We started from a nanobody of 124 residues, set against the chaperone protein FimC from Chromobacteriaceae and leaning on it through CDR2 and CDR3. Every structure and outcome here is a model's prediction, and none was tested in the laboratory.

The target: MKQAVWRGALALAIAGSAWTGAASAGVVVSGTRVVYKAEDREVTVKVNNPGKEPSLVQVWADKGNEKSVPDTADAPFLIMPPIFRVDPAKGQTLRLTFTGADLPKERESVFWLNVLDVPPLPKAASEQRNFMQVAFRSRIKLFYRPVGLPGTPDEAADKLSWSLLPQAGGKGYMLRASNQAAYHVSLNRAVLLVGKHEYETDGGMVPPGGSHDFALKDLKLKPEGALKLNYESINDYGAPVAHSISLAH

The starting nanobody, numbered straight along the chain: QVQLVESGGGSVQAGGSLRLSCAASGSTSSILAMAWFRQAPGKGREGVAVIARLASYADAVKGRFTISQDNAKNTLYLQMNSLKPEDTAMYYCAALTSDSDDSDLFGPKAYDYWGQGTQVTVSS

Here is the predicted structure of the unmutated complex.
Amino acid sequence: MKQAVWRGALALAIAGSAWTGAASAGVVVSGTRVVYKAEDREVTVKVNNPGKEPSLVQVWADKGNEKSVPDTADAPFLIMPPIFRVDPAKGQTLRLTFTGADLPKERESVFWLNVLDVPPLPKAASEQRNFMQVAFRSRIKLFYRPVGLPGTPDEAADKLSWSLLPQAGGKGYMLRASNQAAYHVSLNRAVLLVGKHEYETDGGMVPPGGSHDFALKDLKLKPEGALKLNYESINDYGAPVAHSISLAH
Amino acid sequence: QVQLVESGGGSVQAGGSLRLSCAASGSTSSILAMAWFRQAPGKGREGVAVIARLASYADAVKGRFTISQDNAKNTLYLQMNSLKPEDTAMYYCAALTSDSDDSDLFGPKAYDYWGQGTQVTVSS
């Protein structure tokens, strides 16, 4: 019930503000994920400032703690430079180097690259001391990919196994995606078609050799008949890829 | 114009602690970032810790040193714990207020104001 109000307001705000001023909002990272292949000595990430003011940018990597700071960064990567200035219409190339931690060799590991963008205060605001400084933090998936993994990331996304399961406590239904591949599969959304009705999930990520449960919004009764599932994965380049399957009932 | 004055240096035995202070005065509202650098004899200045919105540290001092600031006093601090003889150096406070050609804030060329330095000597 509370989520329905937030869904409506959030969707309108996101749709209304989506990319109308994207060029005016802080620094932009090239790409929405980073793939670090184990055979590479380094990987580069480009950060650009399309805005009109300089920005200070701080970067660090963590193992999944969303409240991490540079001092508590715990991912096995050296990032150079870790803090830098980006002038308007300029960019900075980040160099990421794996530091040799003992990670699984048979499956991909995931980490998060944090990019904190701190634009300067306007001169008038800083003189008046009535202005709050706004900072933007982006969390970008950083995949460590061992040499010689079987299959491909695209095959992993296409070959997910899906089950429709009831949620505990009579709270409706969920979809379980199971991933037997060696790669993470990121999903923007999944939509279950039941006759003329569509039931949607939020996004999520299915780890290699694991599963992820996606709650179906508004599906309360066991569906009857043939079911079709459309889902959208995100590939290594950040592009959406559509998939369509028949779901066994 | 910004003036920076360091204090708190001295001699300490290995494993000891020191706290450095840097008092900033003048046009301090124009400061975008502050840092501690150090210079051992015969070496260039190297970045130790940088603070803007958040703190960032050189690998050699991570977990041992803490940079912080007290905006009410316009003072930057460096708490140095578990000191090693290799930490022996002249320590400098630096501030960035304007554009710079060097974008790397761990590099000394990124900063336009410097203090005179305070000596830290760590004996074994």

CDR2 lay against the target's Gln58, Trp60, Pro70, Leu116 and Val118. CDR3 ran alongside the target's Pro81 to Arg85, pairing backbone to backbone with Ile83 and Arg85. Each design was compared with the best so far, which I'll call the baseline.

We began with D99Y in CDR3, where the binder's Asp99 formed a salt bridge with the target's Arg85, close to the like-charged Asp87. Relative to the baseline, predicted binding deteriorated. The model could not place this variant reliably, so we can only guess that the lost salt bridge outweighed any relief from repulsion. Asp99 stayed.

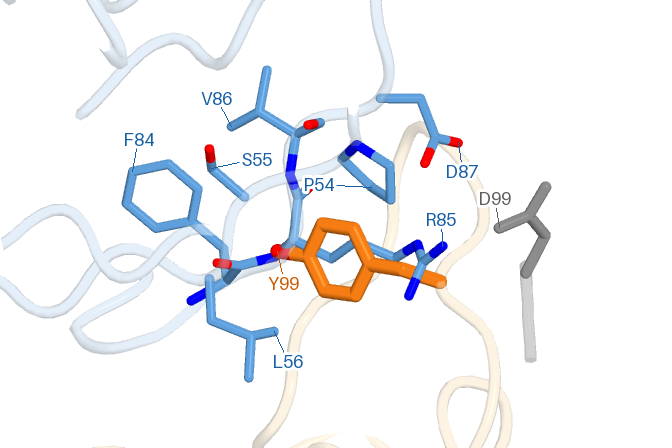
D99Y laid onto the earlier pose near Arg85 and Asp87, with the old side chain gray, the new one orange and the target's residues blue. In every panel, a dashed line is a polar contact in that particular model; the discussion ignores those that don't recur across predictions.

Next came R53F in CDR2. The binder's Arg53 rested on the target's Leu116 and Val118, with a backbone hydrogen bond to Gln58. With this substitution, the modelled hold on the target tightened. Phe53 lost the hydrogen bond but kept both nonpolar neighbours and reached Ala135. A ring probably suited that greasy patch better than a charged group, and this became the baseline.

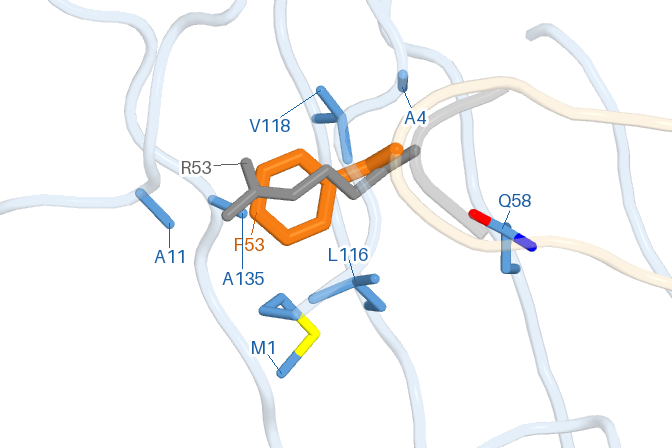
R53F beside the target's Gln58, Leu116, Val118 and Ala135.

Next door was L54F. The binder's Leu54 touched the target's Trp60, Pro70 and Leu116, and its backbone also bonded to Gln58. Given a phenylalanine here, the model expected improved binding. The ring preserved those interactions and extended to Val69 and Gln58, plausibly filling the site more completely. Elsewhere, the binder's Phe53 recovered its bond to Gln58, while Tyr57 slipped off the target's Asp71. We carried Phe54 forward.

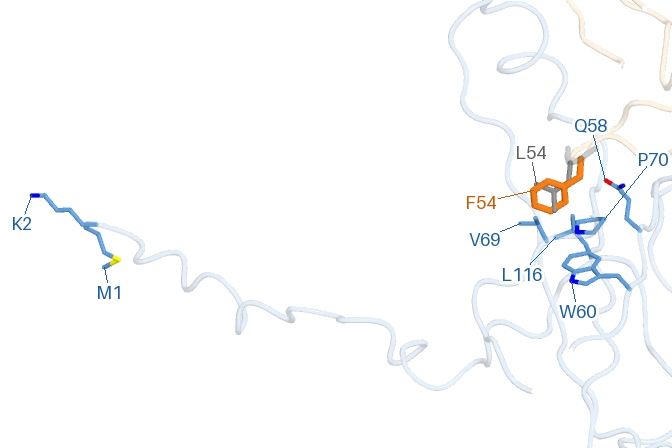
L54F among the target's Gln58, Trp60, Val69, Pro70 and Leu116.

Then V50F, A52N and D104V came together. The binder's Val50 lay against the target's Ile83, Ala52 grazed Leu56, Gln58 and Ile83, and Asp104 rested on Pro81. The takeaway was that predicted binding deteriorated sharply. The nanobody took a different pose, with Phe50 on the target's Thr32, Asn52 hydrogen-bonded to Ser138 and Val104 against Gly203. Perhaps the larger CDR2 side chains no longer fitted the original site, though no single substitution can be blamed. All were dropped.

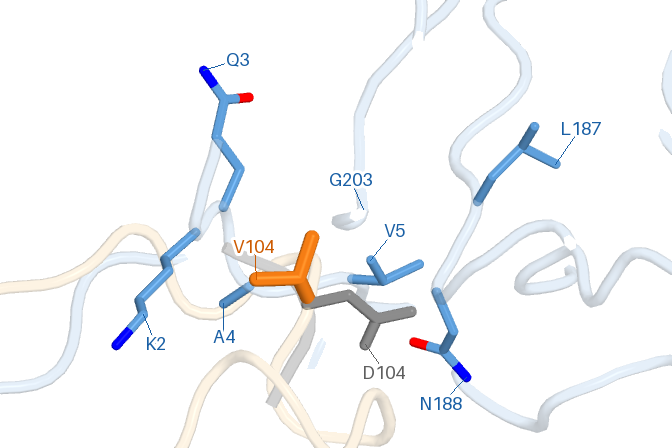
D104V with the old binder laid onto the new pose, near the target's Leu187, Asn188 and Gly203.

Another design paired F54M with D104Q, replacing the binder's ring beside the target's Trp60 and its aspartate on Pro81. On the matter of this pair, computed binding suffered badly. No dependable pose emerged, leaving no new contacts to read. A flexible methionine may have been a poor stand-in for the ring, but the glutamine could also have been responsible. The baseline stood.

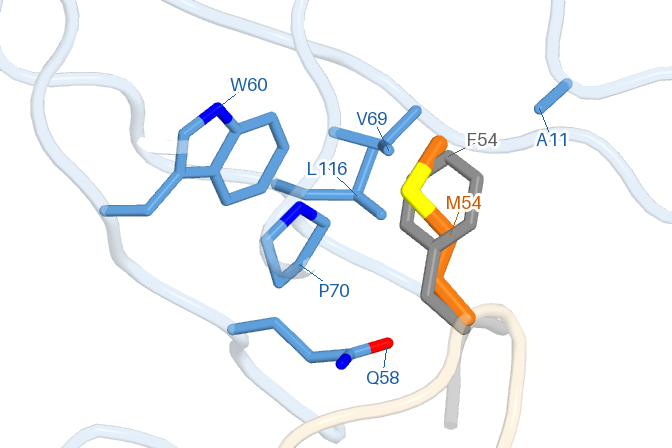
F54M with the target's Trp60, Val69, Pro70 and Leu116.

We then had F53P with S56T. The binder's Phe53 covered the target's Leu116, Val118 and Ala135, while Ser56 only brushed Gln58. This variant's predicted binding was weaker than the baseline's. Thr56 hydrogen-bonded to Gln58 and met Pro82, but Pro53 lost both Ala135 and the backbone bond to Gln58. Proline is short and has no amide hydrogen to donate, which makes it the likelier culprit. Neither substitution was kept.

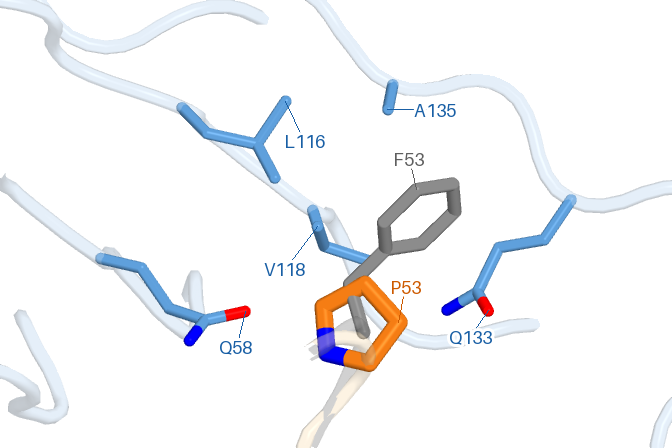
F53P facing the target's Gln58, Leu116, Val118 and Ala135.

F53K with D104F changed that same binder ring, along with the aspartate resting on the target's Pro81. Against the baseline, predicted binding fell steeply. Lys53 held on to Gln58, Leu116 and Val118 but not Ala135, and Phe104 still touched Pro81. In CDR3, Ser100 gained a backbone bond to the target's Arg85, while Leu105 lost its backbone pairing with Ile83. A charge on the nonpolar patch and a disturbed loop may both have counted, and we set the pair aside.

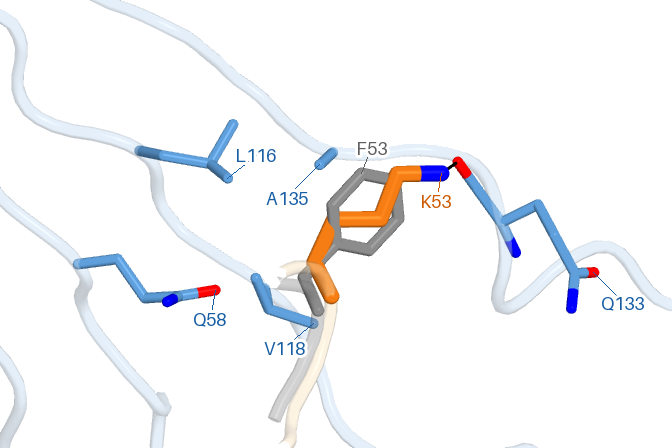
F53K near the target's Gln58, Leu116, Val118 and Ala135.

S98N concerned a CDR3 serine whose backbone hydrogen-bonded to the target's Arg85. With asparagine there, the modelled grip was essentially unchanged. Asn98 made the same bond, presumably because a main-chain contact depends little on the side chain. Ser98 remained.

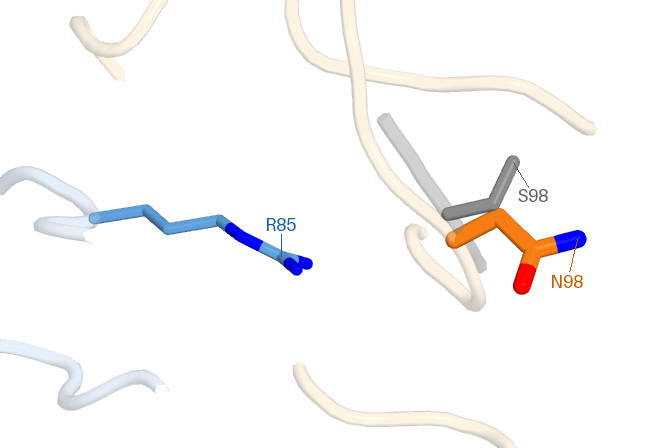
S98N next to the target's Arg85.

Further along the loop was S103G. The binder's Ser103 paired its backbone with the target's Arg85 and also hydrogen-bonded to Gln92. Given glycine, the model expected better binding. The Gln92 bond disappeared, but the pairing survived, the binder's Thr97 and Ser100 gained backbone bonds to Arg85, and Asp102 met the target's Val86. Glycine's flexibility may have let the loop settle around the arginine. This became the baseline.

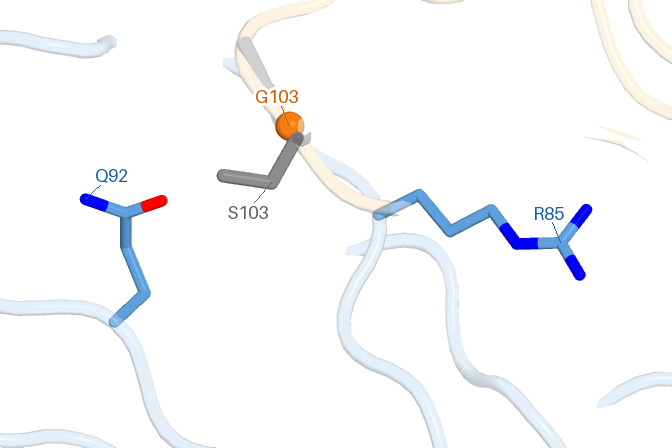
S103G with the target's Arg85 and Gln92.

S56T returned, now with L96H. The binder's Ser56 skimmed the target's Gln58, Pro82 and Ile83, and Leu96 hardly reached Leu56 and Arg85. The upshot was that predicted binding improved. Thr56 again bonded to Gln58 and lay on Pro82, while His96 rested against Arg85 and hydrogen-bonded to it. Elsewhere, the binder's Val50 closed on Ile83, Asp102 exchanged Val86 for a salt bridge with Lys90, and Leu105 lost touch with Arg85. Both new side chains apparently turned glancing contacts into useful ones, though their shares cannot be separated. We kept both.

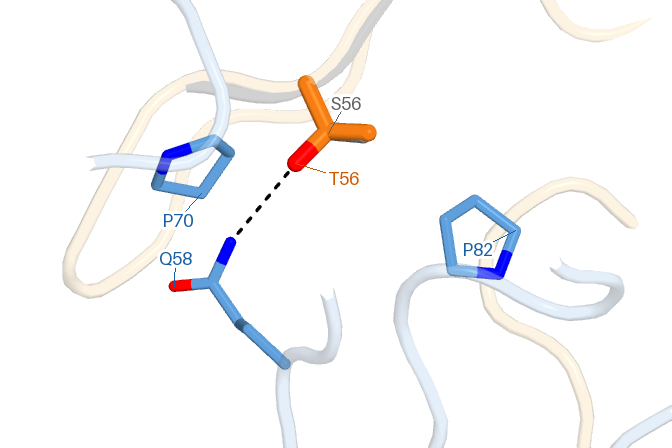
S56T with the old binder laid onto the new pose, beside the target's Gln58, Pro70 and Pro82.

The next design combined A52G, Y57H and D102S. The binder's Ala52 sat on the target's Leu56, and Tyr57 scarcely met Asp71. Asp102 lay against Arg85 and the like-charged Asp87, while bridging to Lys90. As for this trio, computed binding improved. His57 hydrogen-bonded to Asp71 through both backbone and side chain. Ser102 stayed on Arg85, shedding the repulsion along with the salt bridge, and Gly52 and the binder's Leu105 both eased away from Leu56. The new bonds and the charge relief are plausible causes, but neither was isolated. All three entered the baseline.

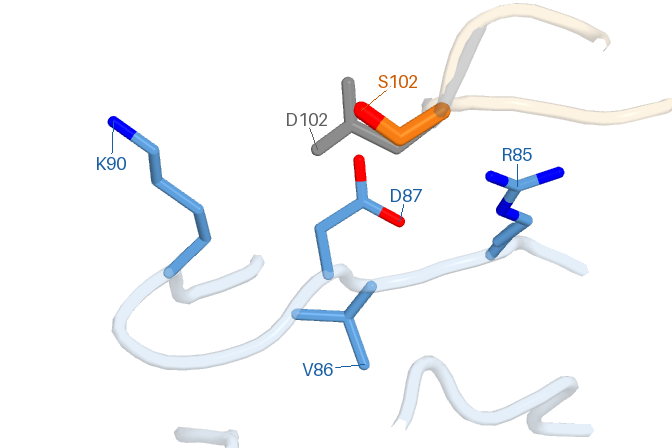
D102S among the target's Arg85, Val86, Asp87 and Lys90.

F53K then appeared with H96Y. By now the binder's Phe53 also reached the target's Gln133, and His96 was bonded to Arg85. With these substitutions, the predicted hold loosened. Lys53 fell short of Gln133 and Ala135, and Tyr96 touched Arg85 without the hydrogen bond. Those losses seemingly outweighed new contacts from the binder's Ser102 to Asp87 and from Leu105 to Leu56. The baseline was retained.

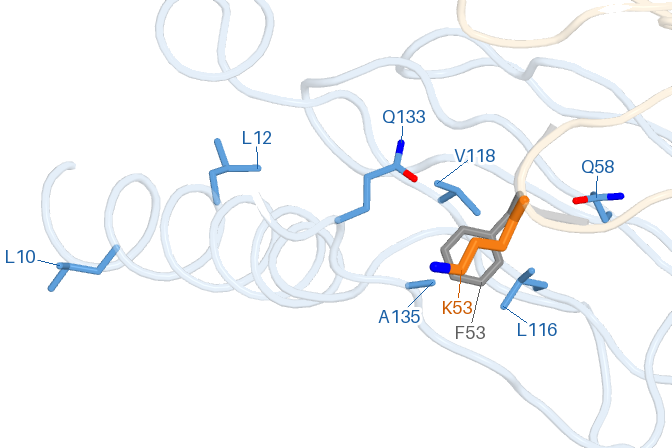
F53K against the target's Leu116, Val118, Gln133 and Ala135.

F54L with H57Y restored two starting residues, replacing the binder's ring beside the target's Trp60 and its histidine bonded to Asp71. Given this pair, the model expected greatly diminished binding. Leu54 kept the same neighbours as the ring, whereas Tyr57 merely leaned on Asp71. The lost hydrogen bonds were the visible change, but the earlier L54F result suggests that the smaller side chain cost something too. Neither reversion stayed.

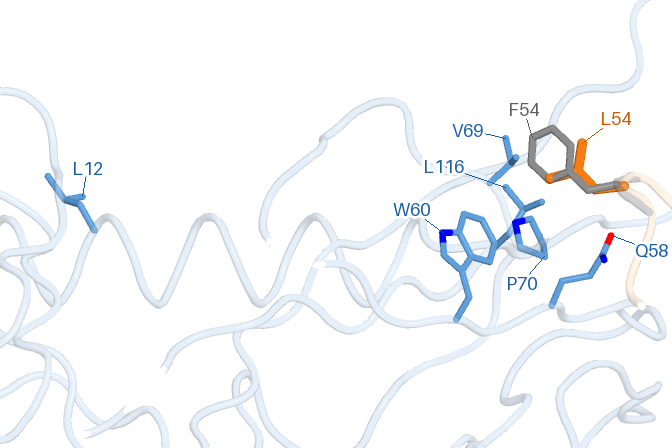
F54L beside the target's Trp60, Val69, Pro70 and Leu116.

F54N and G103F altered both loops, at the binder's ring near the target's Trp60 and at its glycine paired with Arg85. The takeaway here was a severe drop in predicted binding. The model found no trustworthy placement. A polar amide in a nonpolar site, or bulk in a close-fitting loop, could each account for that. We discarded both.

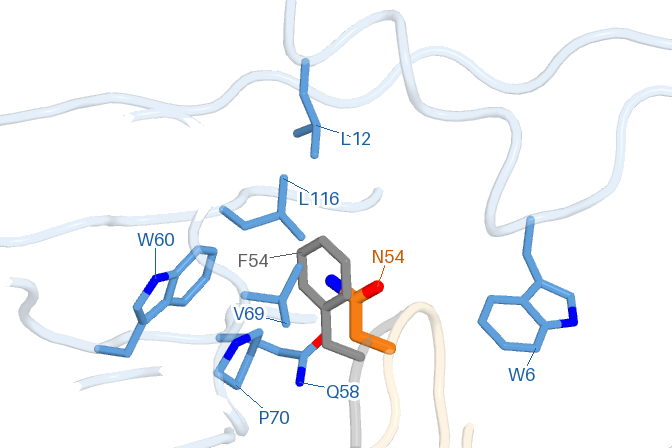
F54N with the target's Gln58, Trp60, Val69, Pro70 and Leu116.

Over in CDR1 was L32F, where the binder's leucine made only faint contact with the target's Leu56 and Arg85. Computed binding was largely unaffected. Phe32 lay against the target's Pro54, Arg85 and Pro120, and the contacts do not explain why that brought no gain. Leu32 stayed.

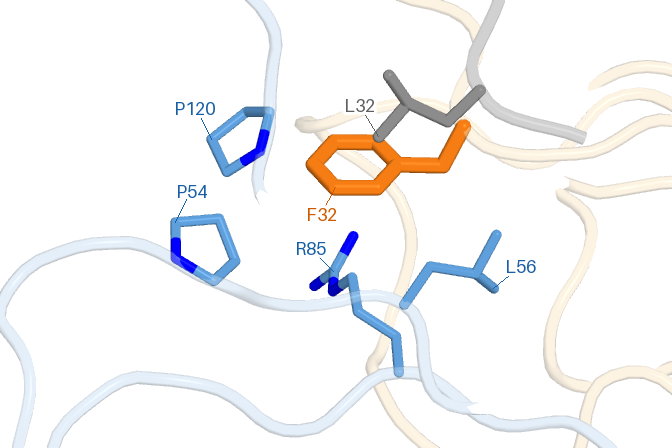
L32F near the target's Pro54, Leu56, Arg85 and Pro120.

Back in CDR3 came T97S, S100D and L105T. The binder's Thr97 and Ser100 bonded through their backbones to the target's Arg85, while Leu105 paired with Ile83 and nestled against Ile83 and Phe84. This variant's predicted binding was far weaker than the baseline's. The backbone bonds all survived, and Thr105 added a hydrogen bond to Ile83's backbone, but it kept its packing only with Phe84. Lost nonpolar cover is a reasonable suspect, though the other substitutions may have contributed. None was kept.

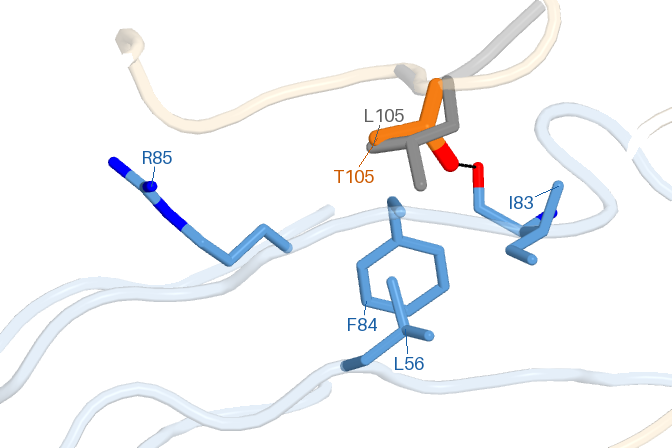
L105T alongside the target's Leu56, Ile83, Phe84 and Arg85.

S98A revisited the binder's serine with the backbone bond to the target's Arg85. Relative to the baseline, predicted binding persisted about unchanged. Ala98 kept the bond, as asparagine had, again suggesting that the main chain did the work. We stayed with serine.

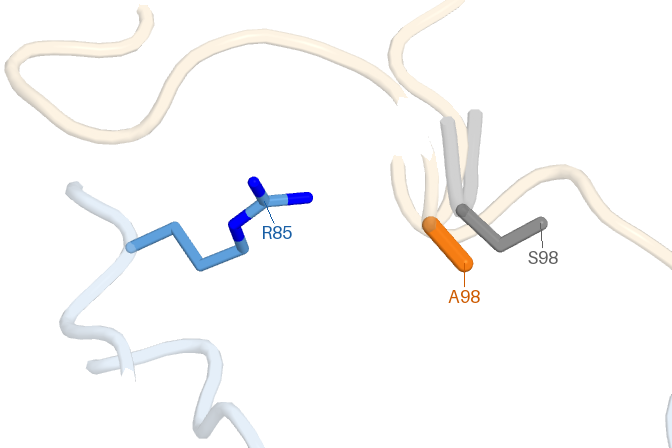
S98A beside the target's Arg85.

The best design overall therefore carried A52G, R53F, L54F, S56T, Y57H, L96H, D102S and S103G. Its interface was modelled with confidence, and its predicted binding was far better than the start's.

Its sequence: QVQLVESGGGSVQAGGSLRLSCAASGSTSSILAMAWFRQAPGKGREGVAVIGFFATHADAVKGRFTISQDNAKNTLYLQMNSLKPEDTAMYYCAAHTSDSDSGDLFGPKAYDYWGQGTQVTVSS

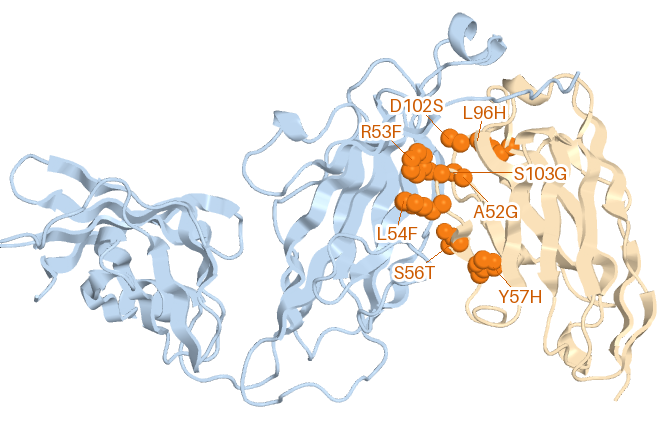
The final complex, with the target pale blue, the binder pale orange and the side chains that differ from the start as orange spheres.

So what did this target want? In CDR2, the predictions favored aromatic rings at binder positions 53 and 54, covering the target's Leu116, Val118 and Ala135, and its Trp60, Val69 and Pro70. Beside them, they favored hydrogen-bonding side chains, Thr56 for the target's Gln58 and His57 for Asp71, though each arrived with other substitutions.

In CDR3, they favored a loop gathered around the target's Arg85, mostly through backbone bonds, with glycine at binder position 103 and Asp99 left in place. His96 and an uncharged Ser102 belonged to successful combinations, while the nonpolar Val50, Leu105 and Phe106 covered the target's stretch from Pro82 to Phe84. Binder positions 32 and 98 tolerated the replacements tried, without benefit.

The predictions argued against charged, polar or smaller residues in place of the two CDR2 rings. They also counselled caution over bulk at 50, 52 or 103, a polar residue at 105, and replacing Asp104, although those changes were only ever seen in combination.